# Substitutions in a minibinder against a PilZ domain protein

The target is a PilZ domain-containing protein from Priestia koreensis. Its site combines strands and loops, mixing hydrophobic side chains with charged ones and exposed backbone. The minibinder has 66 residues and meets it with two helices.

Target sequence: MSLQYKRGEPFRYEFKKPRSCTFGIVSVGSKVIDSKRALGQILDISTGGAKFQSNLALPLQSDSIQIRLTFQLTGAPLEIEGTLLWQKQYGAVYQYGLEFRDEQIAKRILTELKSYAKLEREQQE

Starting binder: NKEKQENTLELIIIYTQKYVETVEKIGETIKEGGENAKEKVEMYLRWLKSKFALVIFLIESALENQ

The predicted pose of the binder on its target:
Amino acid sequence: MSLQYKRGEPFRYEFKKPRSCTFGIVSVGSKVIDSKRALGQILDISTGGAKFQSNLALPLQSDSIQIRLTFQLTGAPLEIEGTLLWQKQYGAVYQYGLEFRDEQIAKRILTELKSYAKLEREQQE
Amino acid sequence: NKEKQENTLELIIIYTQKYVETVEKIGETIKEGGENAKEKVEMYLRWLKSKFALVIFLIESALENQ
């Protein structure tokens, strides 16, 4: 029962340059749909969450929203499906917190971020 | 698939109806006036922009799936 049991701190990588992404709406409330893709930028990511931004104002105040977000780091595109937790508006841009739980995705994120962080560090030198 | 298309059309209708209800609430709030009328209208307008953007996005999605 207790969720105080944690194997470690949340790993979170903050991109020096936000990563371009696309996303589609998977569901609004209980209604599953097949939406067009929207553009976004990922600001940071962990093994179970991501912060991204977009010009698309999703109605998180009215319904729960699940999305599928796609982006690329070092290899094949990563696809993350999860639930939006919060929304913050900054003018015409909206930031979203995305939560996801998938061990395979978490493992790929850790592996690829290690390689990506090395490349990002080397490009500065 | 047919279920996803029907859901998209239902969401278009649901959020369009919420748009109409919000416009009605804006009118009522302006008519009543009062100390917090401006703040309430601003809140309704922000909410309305979200609905309108979603409705357009859903309509565009439905057209792409034809």

Helix 1 of the binder lies along target Val28 and Lys31 to Asp34, and reaches target Asp63. Helix 2 covers target Ser35 to Ala38 and the loop from target Leu56 to Ser62.

All structures and changes in binding here are predicted, not measured. Each mutant is made from and compared with the current lead, initially the starting binder, and its substitutions are kept only if it takes over.

## Y15H/E64K

As a variant of the current lead, Y15H/E64K is predicted to be an equally effective binder. In helix 1, Tyr15 packs against target Val28 and Pro59 and hydrogen-bonds to target Asp63, whereas histidine only grazes Val28 and Asp63. In helix 2, Lys64 retains little of glutamate's contact with target Lys36. The thinner contacts leave the tie unexplained.

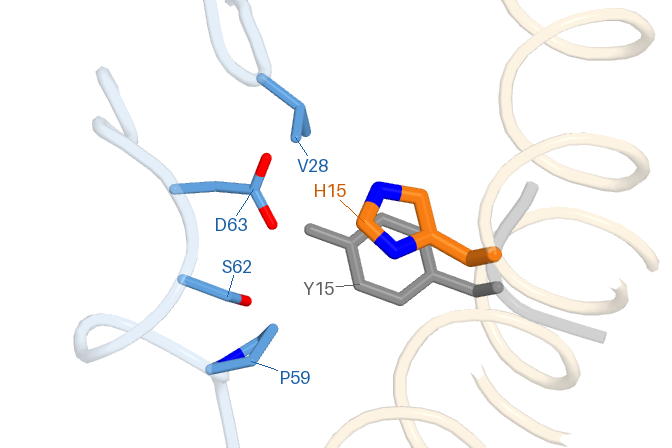
Y15H beside target Val28, Pro59, Ser62 and Asp63, with the old side chain gray, the new one orange and target residues blue. The close-ups each come from a single predicted structure, whose polar contacts are dashed; a bond that most other predictions lack is treated as absent in the text.

## Y15R

Predicted affinity goes down with Y15R. Arginine forms a salt bridge with target Asp63 but gives up the packing on target Val28 and Pro59. A ring may suit this partly hydrophobic spot better than a flexible charged chain.

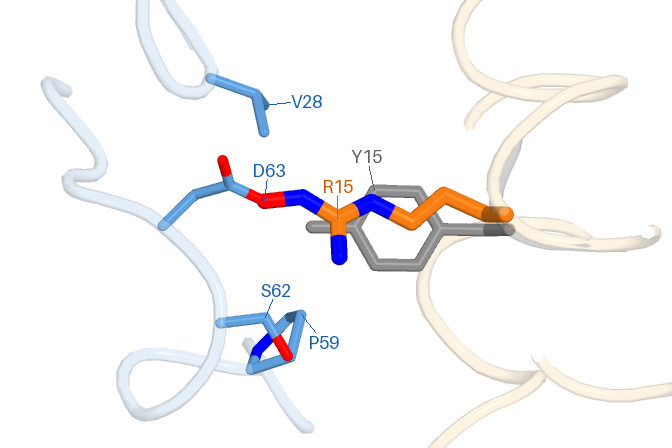
Y15R with target Val28, Pro59, Ser62 and Asp63.

## L11T/Y15R

L11T/Y15R is predicted to underperform the current lead by a wide margin, and no reliable bound arrangement emerges. Leu11, in helix 1, normally rests on target Val28, Lys31 and Ile33. Since Y15R alone costs less, the small, polar threonine probably adds to the damage.

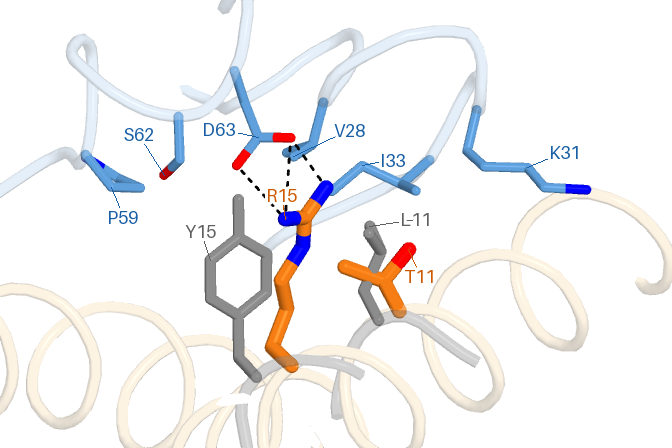
L11T/Y15R with target Val28, Lys31, Ile33, Pro59, Ser62 and Asp63.

## R46A/F57S

With R46A/F57S, modelled binding comes out far weaker, and the binder's placement is uncertain. In helix 2, Arg46 only brushes target Gln89, while Phe57 spreads over target Ile25, Ser35 to Ala38 and Leu56. Losing that ring is the likelier cause, though the pair is not separated.

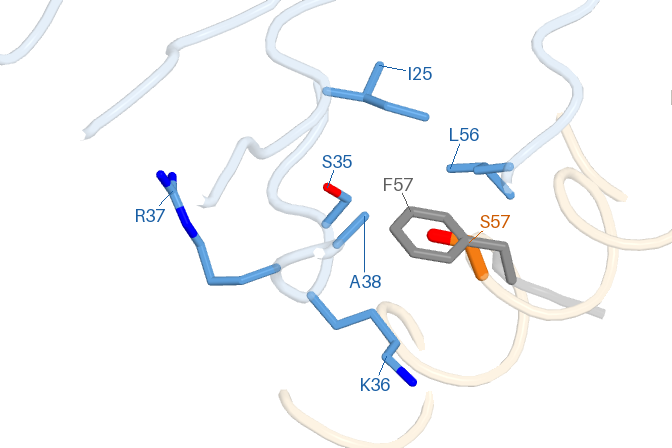
F57S, laid onto the earlier design's pose, with target Ile25, Ser35, Lys36, Arg37, Ala38 and Leu56.

## K4E/S61T

The computed outcome of K4E/S61T is positive for binding. Glu4, in helix 1, keeps lysine's packing on target Val32 and Ile33, but puts a like charge near target Asp34. Thr61, in helix 2, keeps serine's hydrogen bond to the backbone of target Lys36. Elsewhere, binder Ser50 picks up target Tyr94, and binder Leu54 reaches target Leu56. Neither substitution explains the gain on its own contacts. This mutant becomes the current lead.

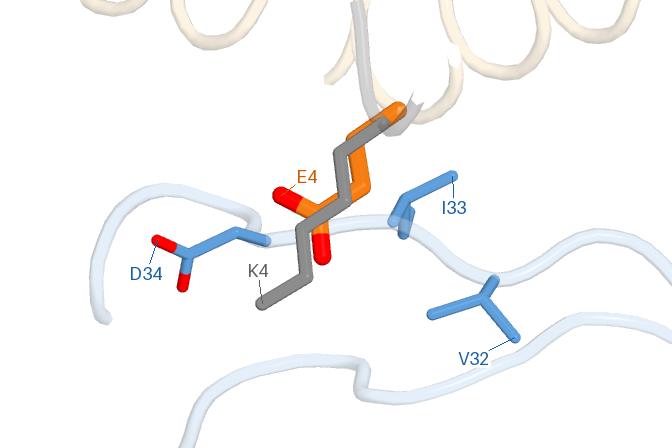
K4E with target Val32, Ile33 and Asp34.

## S50A

S50A is predicted to be a much stronger binder than the current lead. Ser50, in helix 2, hydrogen-bonds to target Tyr94; alanine instead nestles against target Ala57, Leu58 and Pro59. Binder Ile14 now meets target Lys31, and binder Trp47 packs against target Gln61. Removing the hydroxyl probably lets the helix settle onto this nonpolar loop. S50A is carried forward.

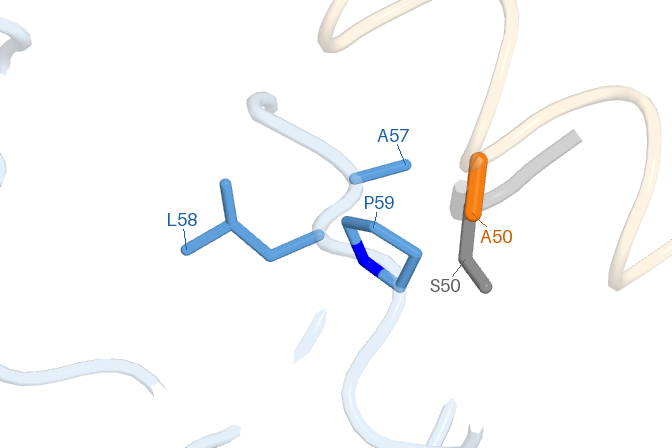
S50A, with the old binder laid onto the new pose, beside target Ala57, Leu58 and Pro59.

## T8A/F57H

Predicted affinity stays flat with T8A/F57H. Position 8, in helix 1, skims target Ile33 with either side chain. His57 covers less than phenylalanine, but still packs against target Lys36 and Leu56 and adds a hydrogen bond to that lysine's backbone. The bond may offset the lost packing.

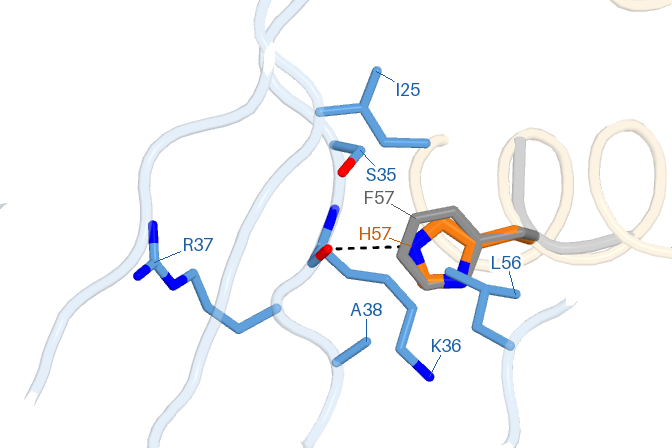
F57H with target Ile25, Ser35, Lys36, Arg37, Ala38 and Leu56.

## I13P

I13P falls far short of the current lead in predicted binding. Neither side chain makes lasting contact with the target, but proline lacks the amide hydrogen a helix needs. It probably distorts helix 1, consistent with neighbouring Ile14 and Tyr15 losing target Lys31 and Ser62, respectively.

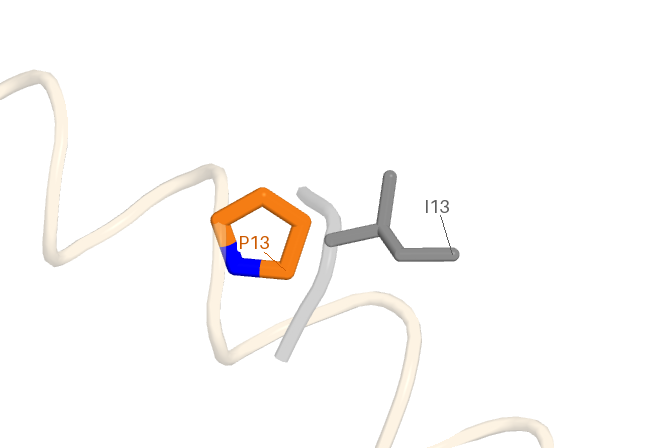
I13P, with no target residue close enough to be drawn.

## L11F

With L11F, predicted binding comes out much weaker. Phenylalanine keeps leucine's contacts with target Val28 and Lys31 and adds target Ile33. However, binder Ile14 leaves target Lys31, and binder Tyr15 leaves target Val28 and Ser62. The larger ring seems to push its neighbours out of place.

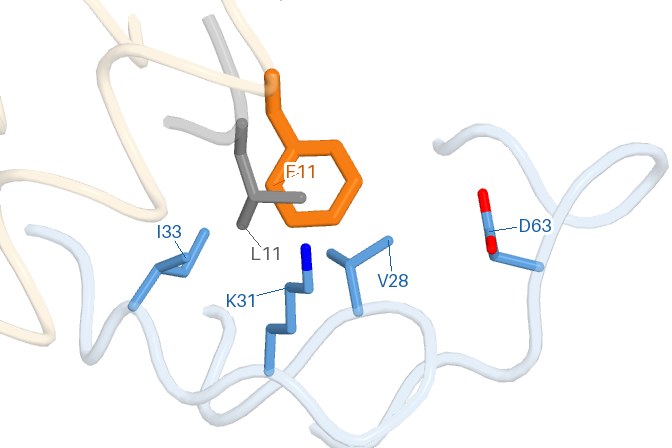
L11F with target Val28, Lys31, Ile33 and Asp63.

## E64D

Computed against the current lead, E64D is neutral for binding. The shorter aspartate keeps the negative charge but hardly reaches target Lys36, suggesting that glutamate's packing there contributes little.

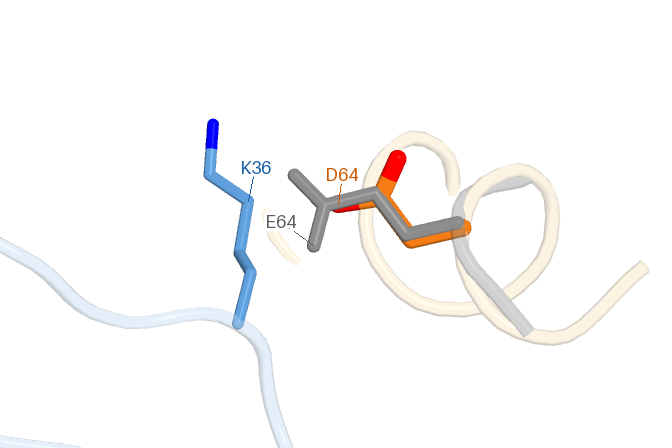
E64D with target Lys36.

## T8I

As a variant of the current lead, T8I is expected to be a far weaker binder. Isoleucine turns a glancing touch on target Ile33 into real packing, yet binder Ile14, Tyr15 and Trp47 lose target Lys31, Val28 and Gln61, respectively. Since alanine is tolerated in an earlier pair, extra bulk may be propping the helix away.

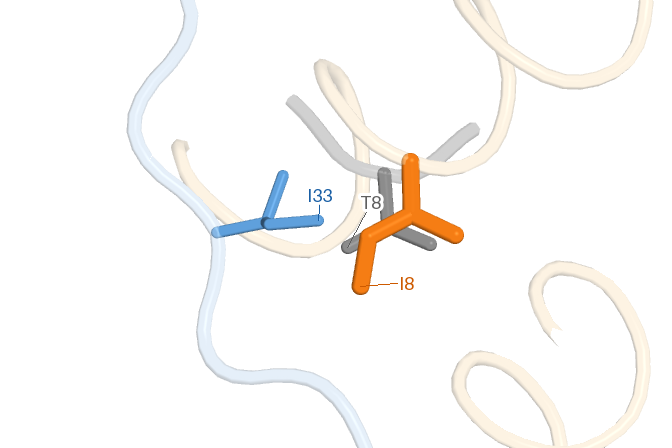
T8I with target Ile33.

## E4R/W47Y

Predicted affinity drops with E4R/W47Y. Arg4 replaces the like-charge pairing with a salt bridge to target Asp34. Meanwhile Tyr47, in helix 2, loses tryptophan's hold on target Gln61, and binder Ile14 and Tyr15 shed contacts. The smaller ring may be responsible, but the two effects cannot be separated.

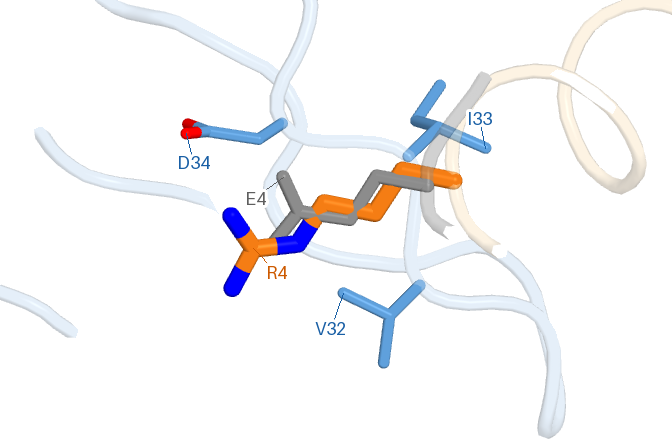
E4R with target Val32, Ile33 and Asp34.

## E10K/L54A

E10K/L54A trails the current lead badly in predicted binding. In helix 1, Lys10 breaks glutamate's salt bridge with target Lys31 and sets two positive charges together. In helix 2, Ala54 gives up leucine's packing on target Pro59 and only brushes target Leu56 and Ala57. Either loss could matter.

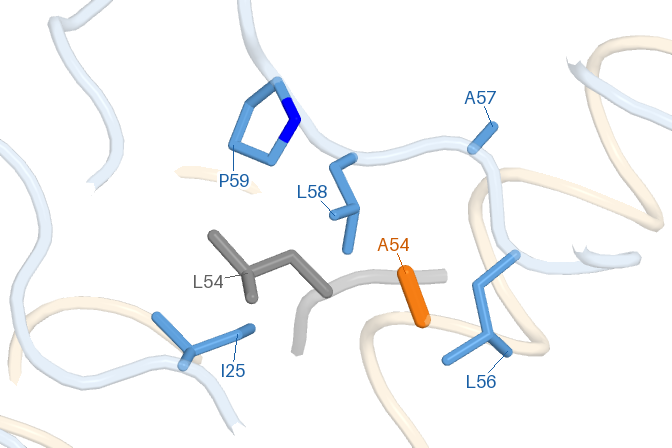
L54A with target Ile25, Leu56, Ala57, Leu58 and Pro59.

## E10T

With E10T, computed binding also comes out far weaker. Threonine still touches target Lys31 but cannot form the salt bridge, and binder Ile14 loses that lysine too. As a lone substitution, this points to the value of a negative charge at position 10.

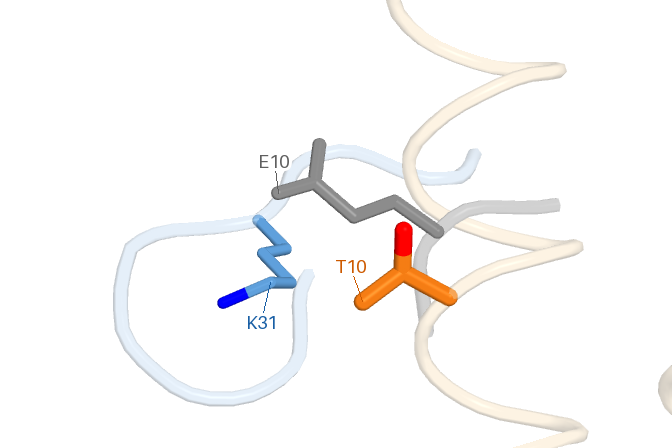
E10T with target Lys31.

## E64R

The computed outcome of E64R is strongly negative for binding. Arginine still packs against target Lys36 and adds hydrogen bonds to the backbone of target Asp34 and Ser35, but distant contacts made by binder Ile14, Tyr15 and Trp47 disappear. Lysine is tolerated here alongside Y15H, so charge alone is a poor explanation; the new bonds may pull the binder askew.

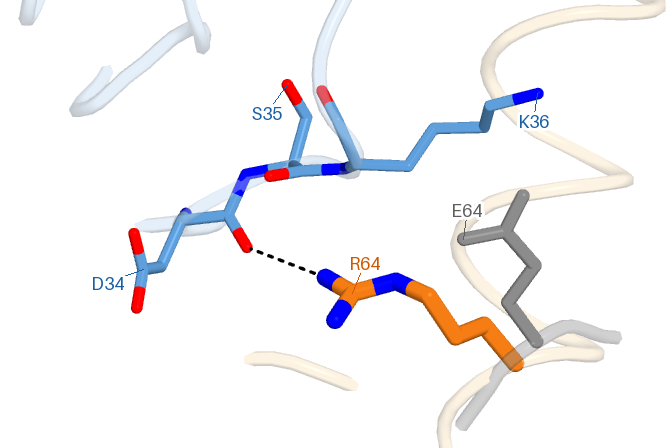
E64R with target Asp34, Ser35 and Lys36.

## E4K/L11V

E4K/L11V is predicted to be a much weaker binder than the current lead. Lys4 regains its original contact with target Asp34, and Val11, like leucine, touches target Val28 and Lys31. Binder Ile14 again loses target Lys31. These modest changes hardly account for so large a drop, although valine is shorter and less suited to a helix.

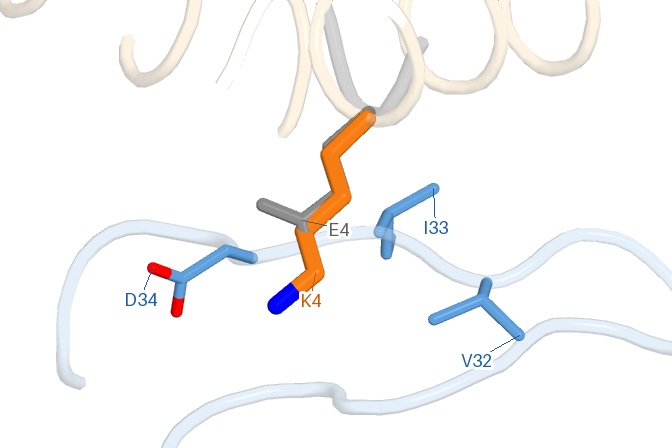
E4K with target Val32, Ile33 and Asp34.

## K49H/A53S

Predicted affinity rises with K49H/A53S, both in helix 2. Lys49 has no persistent partner, whereas histidine hydrogen-bonds to target Tyr94. Ser53 keeps alanine's packing on target Ala57 and adds a hydrogen bond to its backbone. Either bond, or both, could supply the gain. This mutant becomes the current lead.

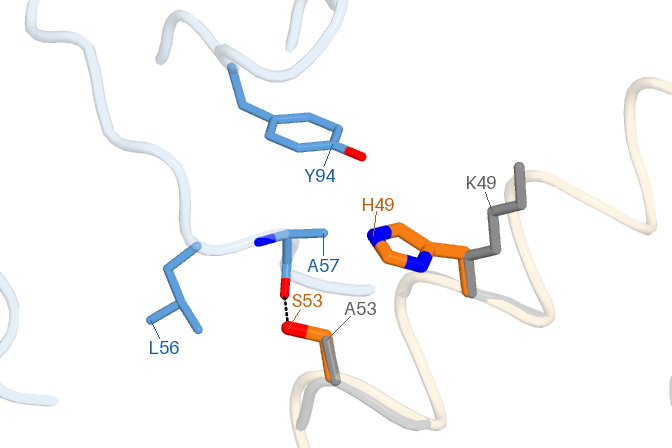
K49H/A53S with target Leu56, Ala57 and Tyr94.

## H49R/L54V

H49R/L54V is predicted to underperform the current lead heavily. Arg49 loses the hydrogen bond to target Tyr94 and finds no replacement. Val54 still contacts target Pro59, as leucine does, but its branching close to the backbone may fit the helix poorly. Their shares of the loss are unknown.

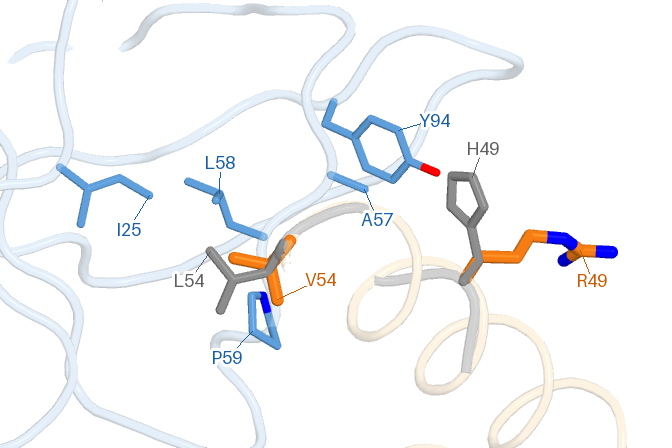
H49R/L54V with target Ile25, Ala57, Leu58, Pro59 and Tyr94.

## The resulting design

The best design overall carries K4E/K49H/S50A/A53S/S61T. It is predicted to bind far better than the starting binder, with a confidently modelled interface.

Final binder: NKEEQENTLELIIIYTQKYVETVEKIGETIKEGGENAKEKVEMYLRWLHAKFSLVIFLIETALENQ

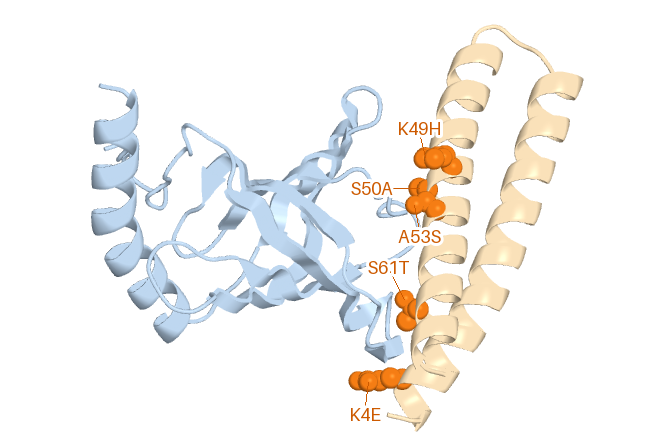
The final complex, with the target pale blue, the binder pale orange and side chains that differ from the start as orange spheres.

## What this target wants

On helix 1, the predictions favor glutamate at 10 against target Lys31, leucine at 11 over target Val28, and tyrosine at 15 spanning target Val28, Pro59 and Asp63. Position 8 does best kept small. Binder Ile14's contact with target Lys31 is worth watching, since it vanishes in many mutants with weaker predicted binding.

On helix 2, the clearest preference is alanine at 50, against target Ala57 to Pro59. Evidence from paired substitutions also favors a ring at 57, leucine at 54, tryptophan at 47, and histidine at 49 with serine at 53 for hydrogen bonds to target Tyr94 and Ala57. Glu4 and Thr61 are likewise supported only as a pair.

The predictions argue against proline within helix 1, extra bulk at 8 or 11, removing the acid at 10, and arginine at 15 or 64. A new salt bridge or hydrogen bond does not ensure better predicted binding, especially when packing is lost in exchange.